Q: The target is glycine cleavage system protein H from unclassified Chloroflexota: MFKVKQGCWYSQAGMWVQLEDGLARAGVTDFAQQTSGDVAFVALPRPGSTIRQGASLGEIETVKVTFDVTSPVSGGVREVNPALEDSPELVNQDPYGAGWLVLVELSDWETDRANLLTAEQYLDVMRAQAEEEAKNR

The starting minibinder is: SFEKLLEEIASGENVKEYAEEQYDKVTKKQEELEDMLETGETDDYLKAQIELIKANHYKRQAEEILERKENGEDDEGDVEELLKILKFLQ

Predicted structure:
Amino acid sequence: MFKVKQGCWYSQAGMWVQLEDGLARAGVTDFAQQTSGDVAFVALPRPGSTIRQGASLGEIETVKVTFDVTSPVSGGVREVNPALEDSPELVNQDPYGAGWLVLVELSDWETDRANLLTAEQYLDVMRAQAEEEAKNR
Amino acid sequence: SFEKLLEEIASGENVKEYAEEQYDKVTKKQEELEDMLETGETDDYLKAQIELIKANHYKRQAEEILERKENGEDDEGDVEELLKILKFLQ
Repeated sequence: MFKVKQGCWYSQAGMWVQLEDGLARAGVTDFAQQTSGDVAFVALPRPGSTIRQGASLGEIETVKVTFDVTSPVSGGVREVNPALEDSPELVNQDPYGAGWLVLVELSDWETDRANLLTAEQYLDVMRAQAEEEAKNR
Repeated sequence: SFEKLLEEIASGENVKEYAEEQYDKVTKKQEELEDMLETGETDDYLKAQIELIKANHYKRQAEEILERKENGEDDEGDVEELLKILKFLQ
């Protein structure tokens, strides 16, 4: 069973976005972390970096796979989660809370938002992806 | 002492020397973890797998620092990365 947090926006790549007073906090969804396995390492950009929606934001290495983290928004990286260096398992344990990845100063939220999904729309994407994975087993 | 080593690395001096030392230590740890996983001589297989992934990552980071220093490049993040590797090696 996969959780979806209300009040967030979602990317098809499995990222969530929560608005915080002109900033956006982002991380991986519960579905994405459950399907990816136990997180061993999270590589994130430096604060002050510029990122664009759909571009690589960083990398997560798990015991199962290594995958790129695709940015759900465009803007300047204000902060990355300092806890993930010592405690990358927070991505698995609390993906919508303590397992957050980045805090972004949004540069074009209206354009970004137009390409994001609501929680209900993302739930449909999750179901389709879960069914596809079951067929390949 | 650990505090003294932290201060020396944080100073930004001898970055190449510390990166070389850390590369060697991470490589040894990587090999030990690989041996443990191959022989099954570990009480916690998952923990060993995670430690190996971290060792692989930090080995790559040390290599990148050394490459930058060979090219005469400075990167403010190199000191921070050395501190992360030091913490991992504890």

A: All structures here are models, so every effect on binding is predicted rather than measured.

Q: Would I50V+I53L hurt how this binder sticks to the target?

A: Yes, it's predicted to hurt. In the binder's third helix, Ile50 rests on the target's Ala40, and Ile53 on Ala40, Glu61 and Val63. Shortening one and reshaping the other may spoil that fit, but the variant has no reliable pose to check. The starting design remains the incumbent.

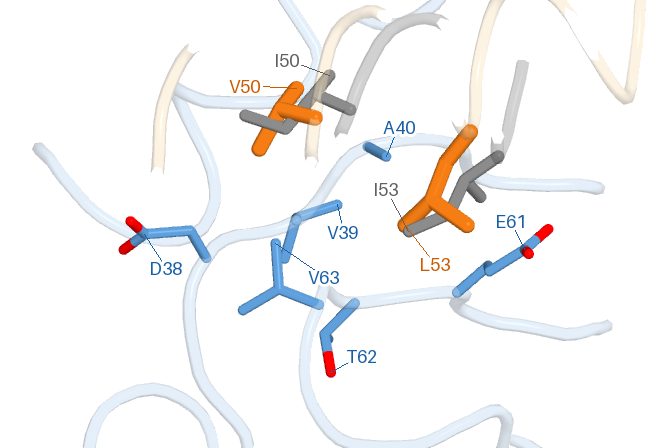
I50V+I53L near the target's Ala40, Glu61 and Val63, with old side chains gray, new ones orange and target residues blue. Dashes in these pictures mark polar contacts in a single prediction; the text goes by what most predictions agree on, which may be fewer bonds.

Q: How does H57L+K84H look for binding?

A: Poor; predicted binding deteriorates. The binder's His57 lies against the target's Phe41, and Lys84, in the fourth helix, against Glu85. The variant cannot be placed confidently, so the cause is unclear, and neither replacement is kept.

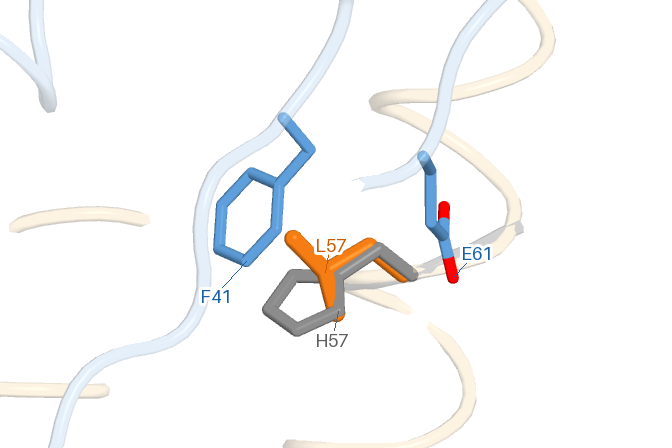
H57L, overlaid on the earlier pose, beside the target's Phe41 and Glu61.

Q: Gain, loss or no change from L46N+Y58K?

A: A large predicted gain. Leu46 leans on the target's loop residues Asp38 and Val63, whereas Asn46 hydrogen-bonds to Asp38. Tyr58 only grazes the target's Phe41 and Glu85, whereas Lys58 forms a salt bridge with Glu85. Both plausibly suit these acidic partners better, though their shares are unknown.

Elsewhere, the binder's Gln49 and Ile50 take over from Ile53 on the target's Val63, and Lys54 reaches Pro88. Salt bridges from the binder's Arg60 to Glu61 and Asp75 to Arg46 disappear. This variant becomes the incumbent.

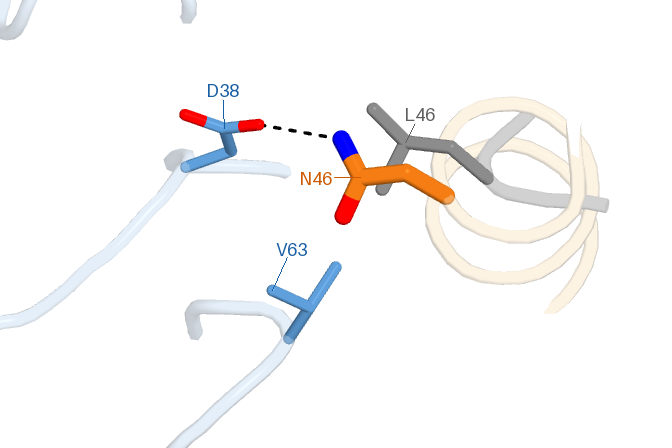
L46N beside the target's Asp38 and Val63.

Q: How would you describe the impact of I53H+K54I on binding?

A: Negative, most likely. The binder sits differently. Position 53 leaves the target's Ala40 and Glu61 for Phe41 and Ala43, with histidine hydrogen-bonding to Glu85 and the Leu44 backbone. Position 54 moves from Pro88 to Ala43 and Glu59. The new contacts apparently don't compensate for the old arrangement, and the incumbent stays.

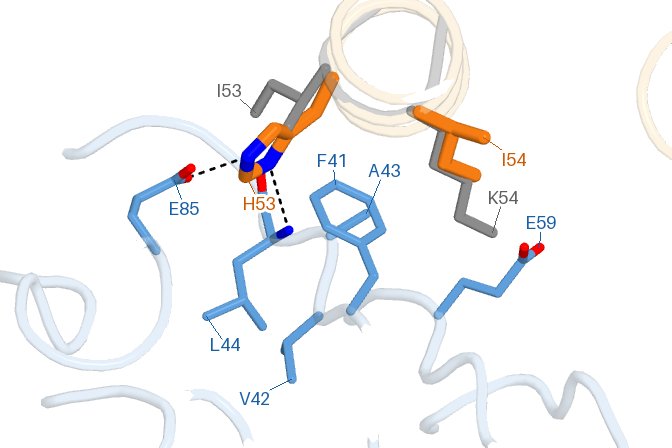
I53H+K54I near the target's Phe41, Ala43, Leu44, Glu59 and Glu85, with the old binder overlaid on the new pose.

Q: Would L6A+G77H hurt binding?

A: No, it should help, actually. Position 6, in the first helix, has no lasting target contact either way. In the fourth helix, Gly77 has none either, but His77 packs against the target's Arg46. The binder's Ile53 also regains Val63 as Gln49 slips off it. The histidine is the likelier contributor, though an indirect effect of Ala6 is possible. Both enter the incumbent.

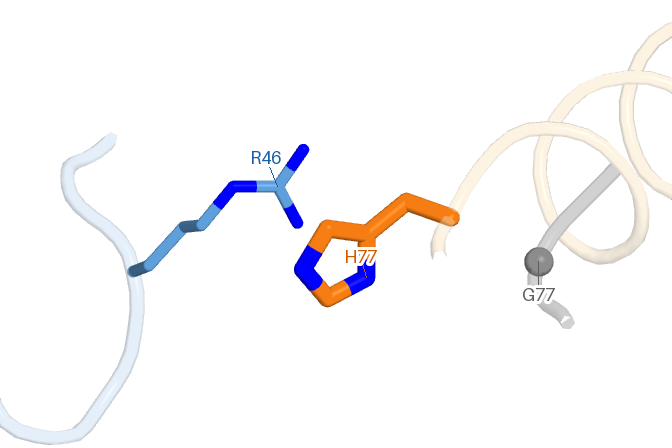
G77H beside the target's Arg46.

Q: How does K84H alone look?

A: Promising: predicted binding improves. Lys84 lies against the target's Glu85; His84 keeps that contact and also packs against and hydrogen-bonds to Asp86. The compact ring seems to fit this acidic helix better than a long, flexible lysine. That casts suspicion on H57L in the earlier pairing, although the surrounding design has changed. His84 is carried forward.

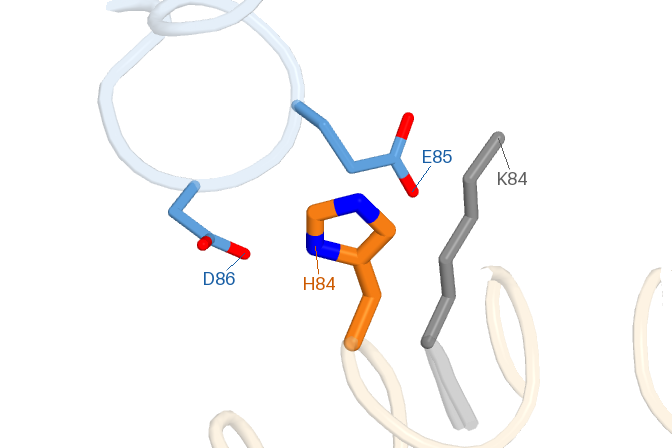
K84H beside the target's Glu85 and Asp86.

Q: Gain, loss or no change from Q49D?

A: A large predicted loss. The binder's Gln49 only brushes the target's Val63. Asp49 forms a salt bridge with the target's Arg46, but in a different pose, which presumably sacrifices more than the bridge supplies. The incumbent keeps glutamine.

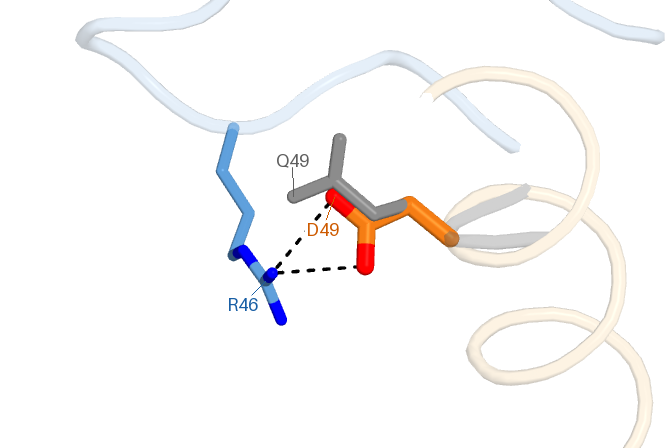
Q49D beside the target's Arg46, with the old binder overlaid on the new pose.

Q: How would you describe the impact of H57Y+D75A?

A: Strongly negative, most likely. In the incumbent, His57 packs on the target's Phe41 and hydrogen-bonds to Glu61, while the loop residue Asp75 hardly reaches Arg46. Tyrosine may be too long for histidine's double role, but no dependable pose emerges and the replacements can't be separated. Both are dropped.

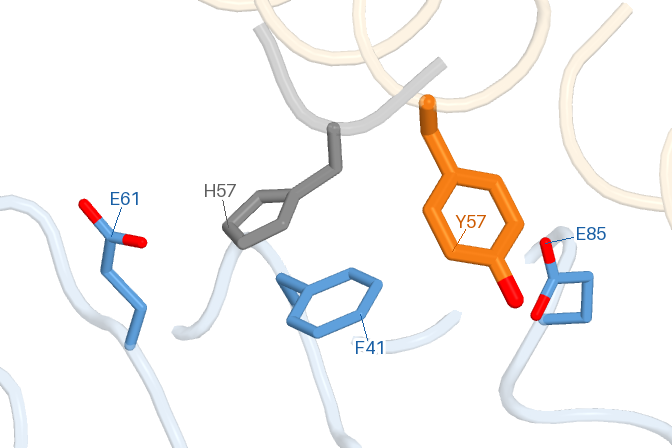
H57Y, overlaid on the earlier pose, near the target's Phe41, Glu61 and Glu85.

Q: Would Q49E+H57D hurt binding?

A: Yes, it's predicted to hurt badly, and the binder's placement becomes uncertain. Gln49 has little contact to lose, but Asp57 would remove the ring against the target's Phe41 and bring negative charge toward Glu61. Glu49 may cost something too, given how aspartate fares there. The incumbent stands.

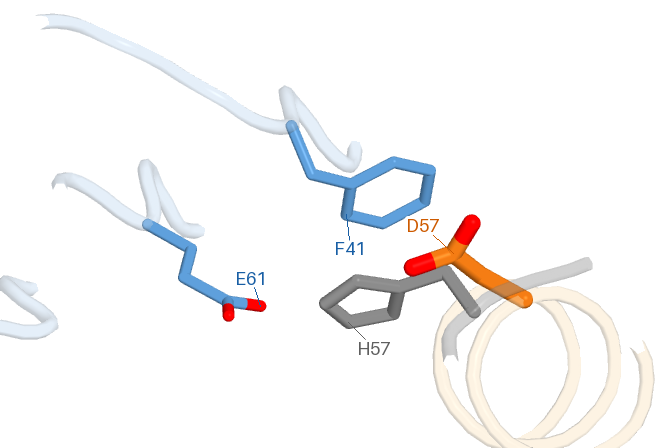
H57D beside the target's Phe41 and Glu61.

Q: How does I53R+H77K look?

A: Very poor; predicted binding deteriorates sharply. Arg53 retains isoleucine's contacts with the target's Ala40, Glu61 and Val63, adding a salt bridge to Glu61 and a hydrogen bond to the Val63 backbone. Lys77, however, puts positive charge near the target's Arg46, where histidine packs. That repulsion, or the cost of enclosing arginine's charge, could outweigh the additions. Neither is kept.

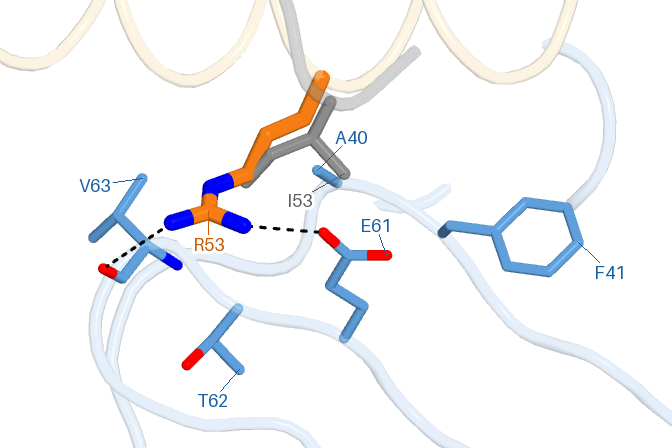
I53R near the target's Ala40, Glu61 and Val63.

Q: Gain, loss or no change from K54Y?

A: A predicted loss. Lys54 rests on the target's Pro88. Tyr54 instead touches Phe41 and hydrogen-bonds to Asp86 and the Glu85 backbone. The contacts don't readily explain the result, though losing Pro88, or a positive charge near an acidic helix, may matter. Lysine stays.

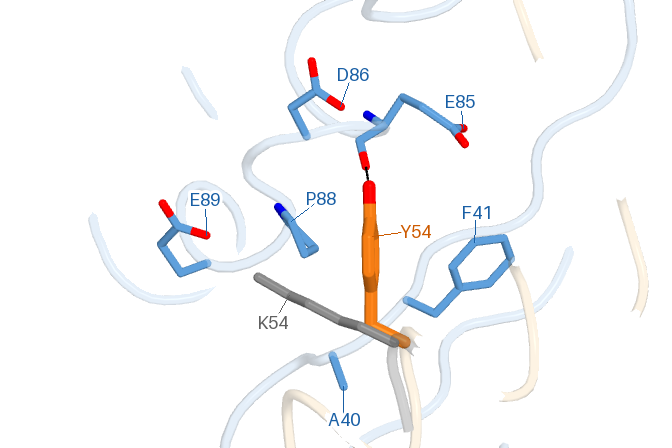
K54Y near the target's Phe41, Glu85, Asp86 and Pro88.

Q: How would you describe the impact of N46H+K58E?

A: Strongly negative, most likely. The binder's His46 preserves the hydrogen bond to the target's Asp38 and adds packing on Asp38 and Val63. Glu58 gives up the salt bridge to Glu85 and finds no steady partner, making it the likelier cause. The incumbent is unchanged.

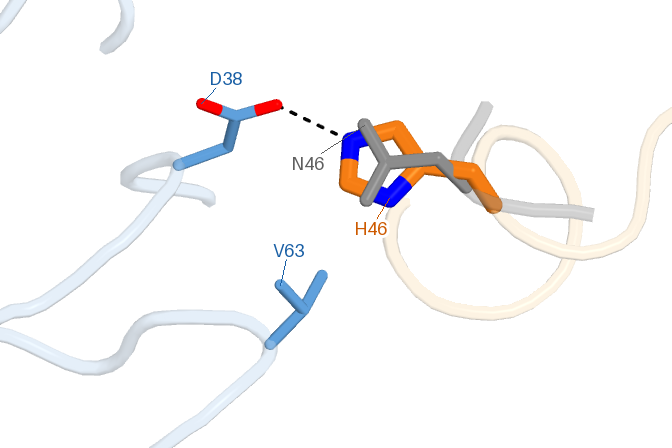
N46H beside the target's Asp38 and Val63.

Q: Would I53V hurt binding?

A: Yes, it's predicted to hurt. Valine, a carbon shorter, still touches the target's Ala40 and Glu61 but no longer Val63. The binder's Gln49 picks up Val63 and Lys54 picks up Ala40, apparently without making up the difference. Isoleucine seems to fill this spot better, and it stays.

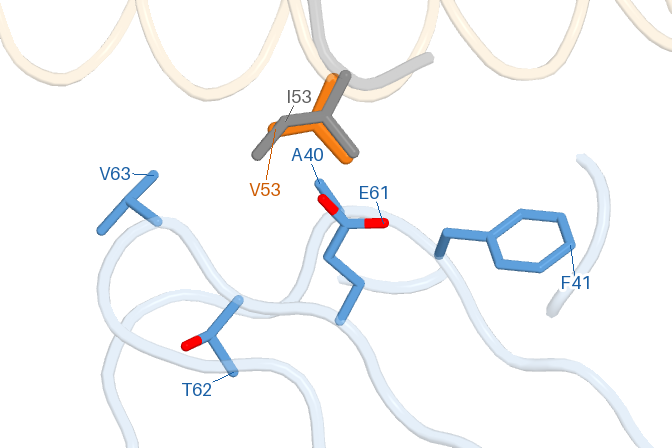
I53V near the target's Ala40, Glu61 and Val63.

Q: How does N46S+K58E look?

A: Very poor; predicted binding falls steeply. Like asparagine, the binder's Ser46 hydrogen-bonds to the target's Asp38, while Glu58 again loses the bridge to Glu85. Similar results with different residues at 46 point toward the shared K58E. The variant is set aside.

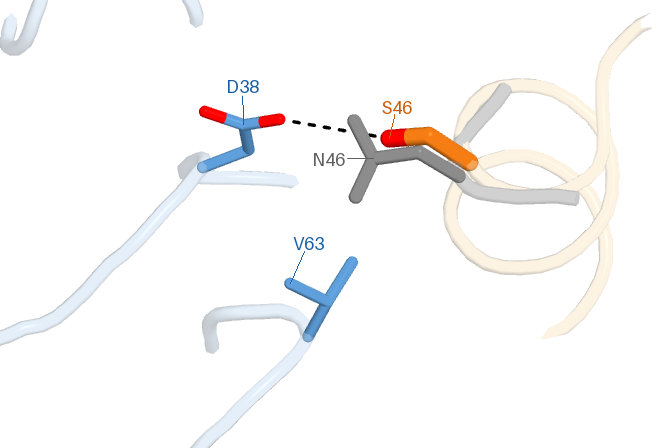
N46S beside the target's Asp38 and Val63.

Q: Gain, loss or no change from I50M+D75E?

A: A predicted loss. Met50 keeps isoleucine's contacts with the target's Ala40 and Val63 and extends to Asp38. Glu75 turns a marginal contact with the target's Arg46 into a salt bridge. These contacts don't account for the decline; perhaps the longer, more flexible side chains cost more to hold still. The incumbent holds.

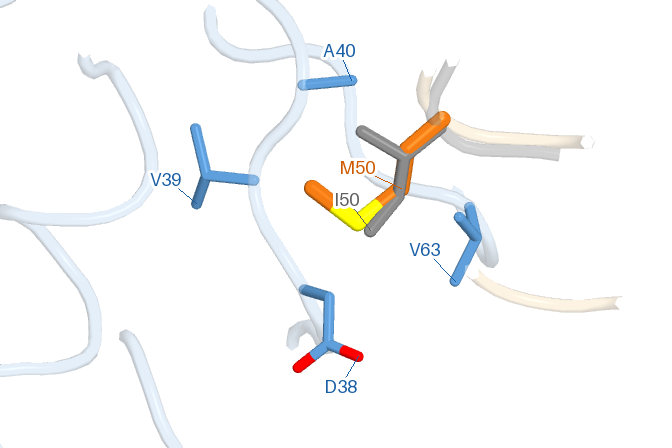
I50M near the target's Asp38, Ala40 and Val63.

Q: How would you describe the impact of K58I?

A: Strongly negative, most likely. Isoleucine cannot replace lysine's salt bridge to the target's Glu85 and makes no stable contact of its own. Since this replacement is alone and uncharged, losing lysine appears costly even without the repulsion glutamate might add. Lys58 stays.

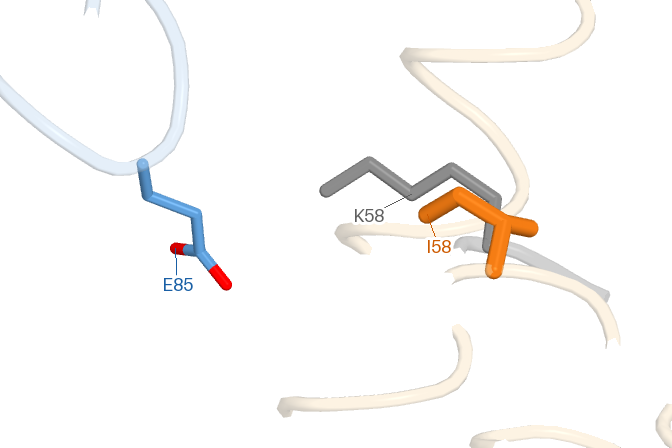
K58I beside the target's Glu85.

Q: Which design comes out best overall?

A: The one carrying L6A+L46N+Y58K+G77H+K84H, with a confidently modeled interface and far better predicted binding than the start: SFEKLAEEIASGENVKEYAEEQYDKVTKKQEELEDMLETGETDDYNKAQIELIKANHKKRQAEEILERKENGEDDEHDVEELLHILKFLQ

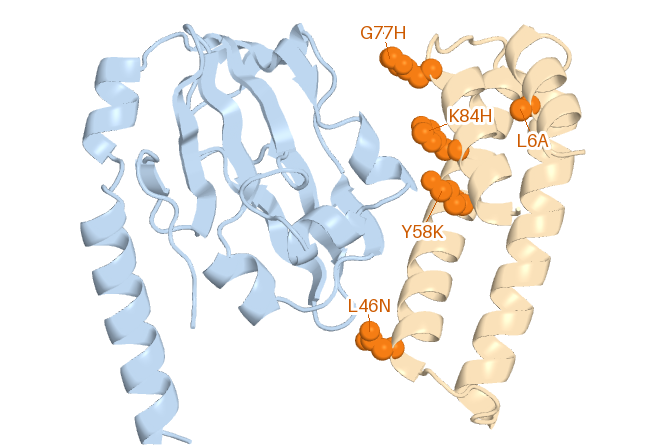
The final complex, with the target pale blue, the binder pale orange and side chains that differ from the start as orange spheres.

Q: What does this target want from a binder?

A: The predictions favor a nonpolar center with well-matched polar residues around it. In the binder's third helix, Ile50 and Ile53 cover the target's Ala40 and Val63, and His57 meets Phe41 and Glu61, although among these only position 53 is varied alone. Around them, the models favor a hydrogen-bonding residue such as Asn46 for the target's Asp38, Lys54 against Pro88 and, most clearly, positively charged Lys58 opposite Glu85.

In the binder's fourth helix, they favor His84 against the target's Glu85 and Asp86, and probably His77 against Arg46. The binder's Lys87 also forms a salt bridge with Asp86, while its Glu81 sits near the like-charged Glu85, a possible weakness left untested.

The predictions argue against losing the positive charge at binder position 58, shortening 53, or placing tyrosine at 54 or aspartate at 49. Less certainly, they discourage replacing His57 or putting lysine at 77. Extra salt bridges and hydrogen bonds don't guarantee better predicted binding, especially when the pose shifts.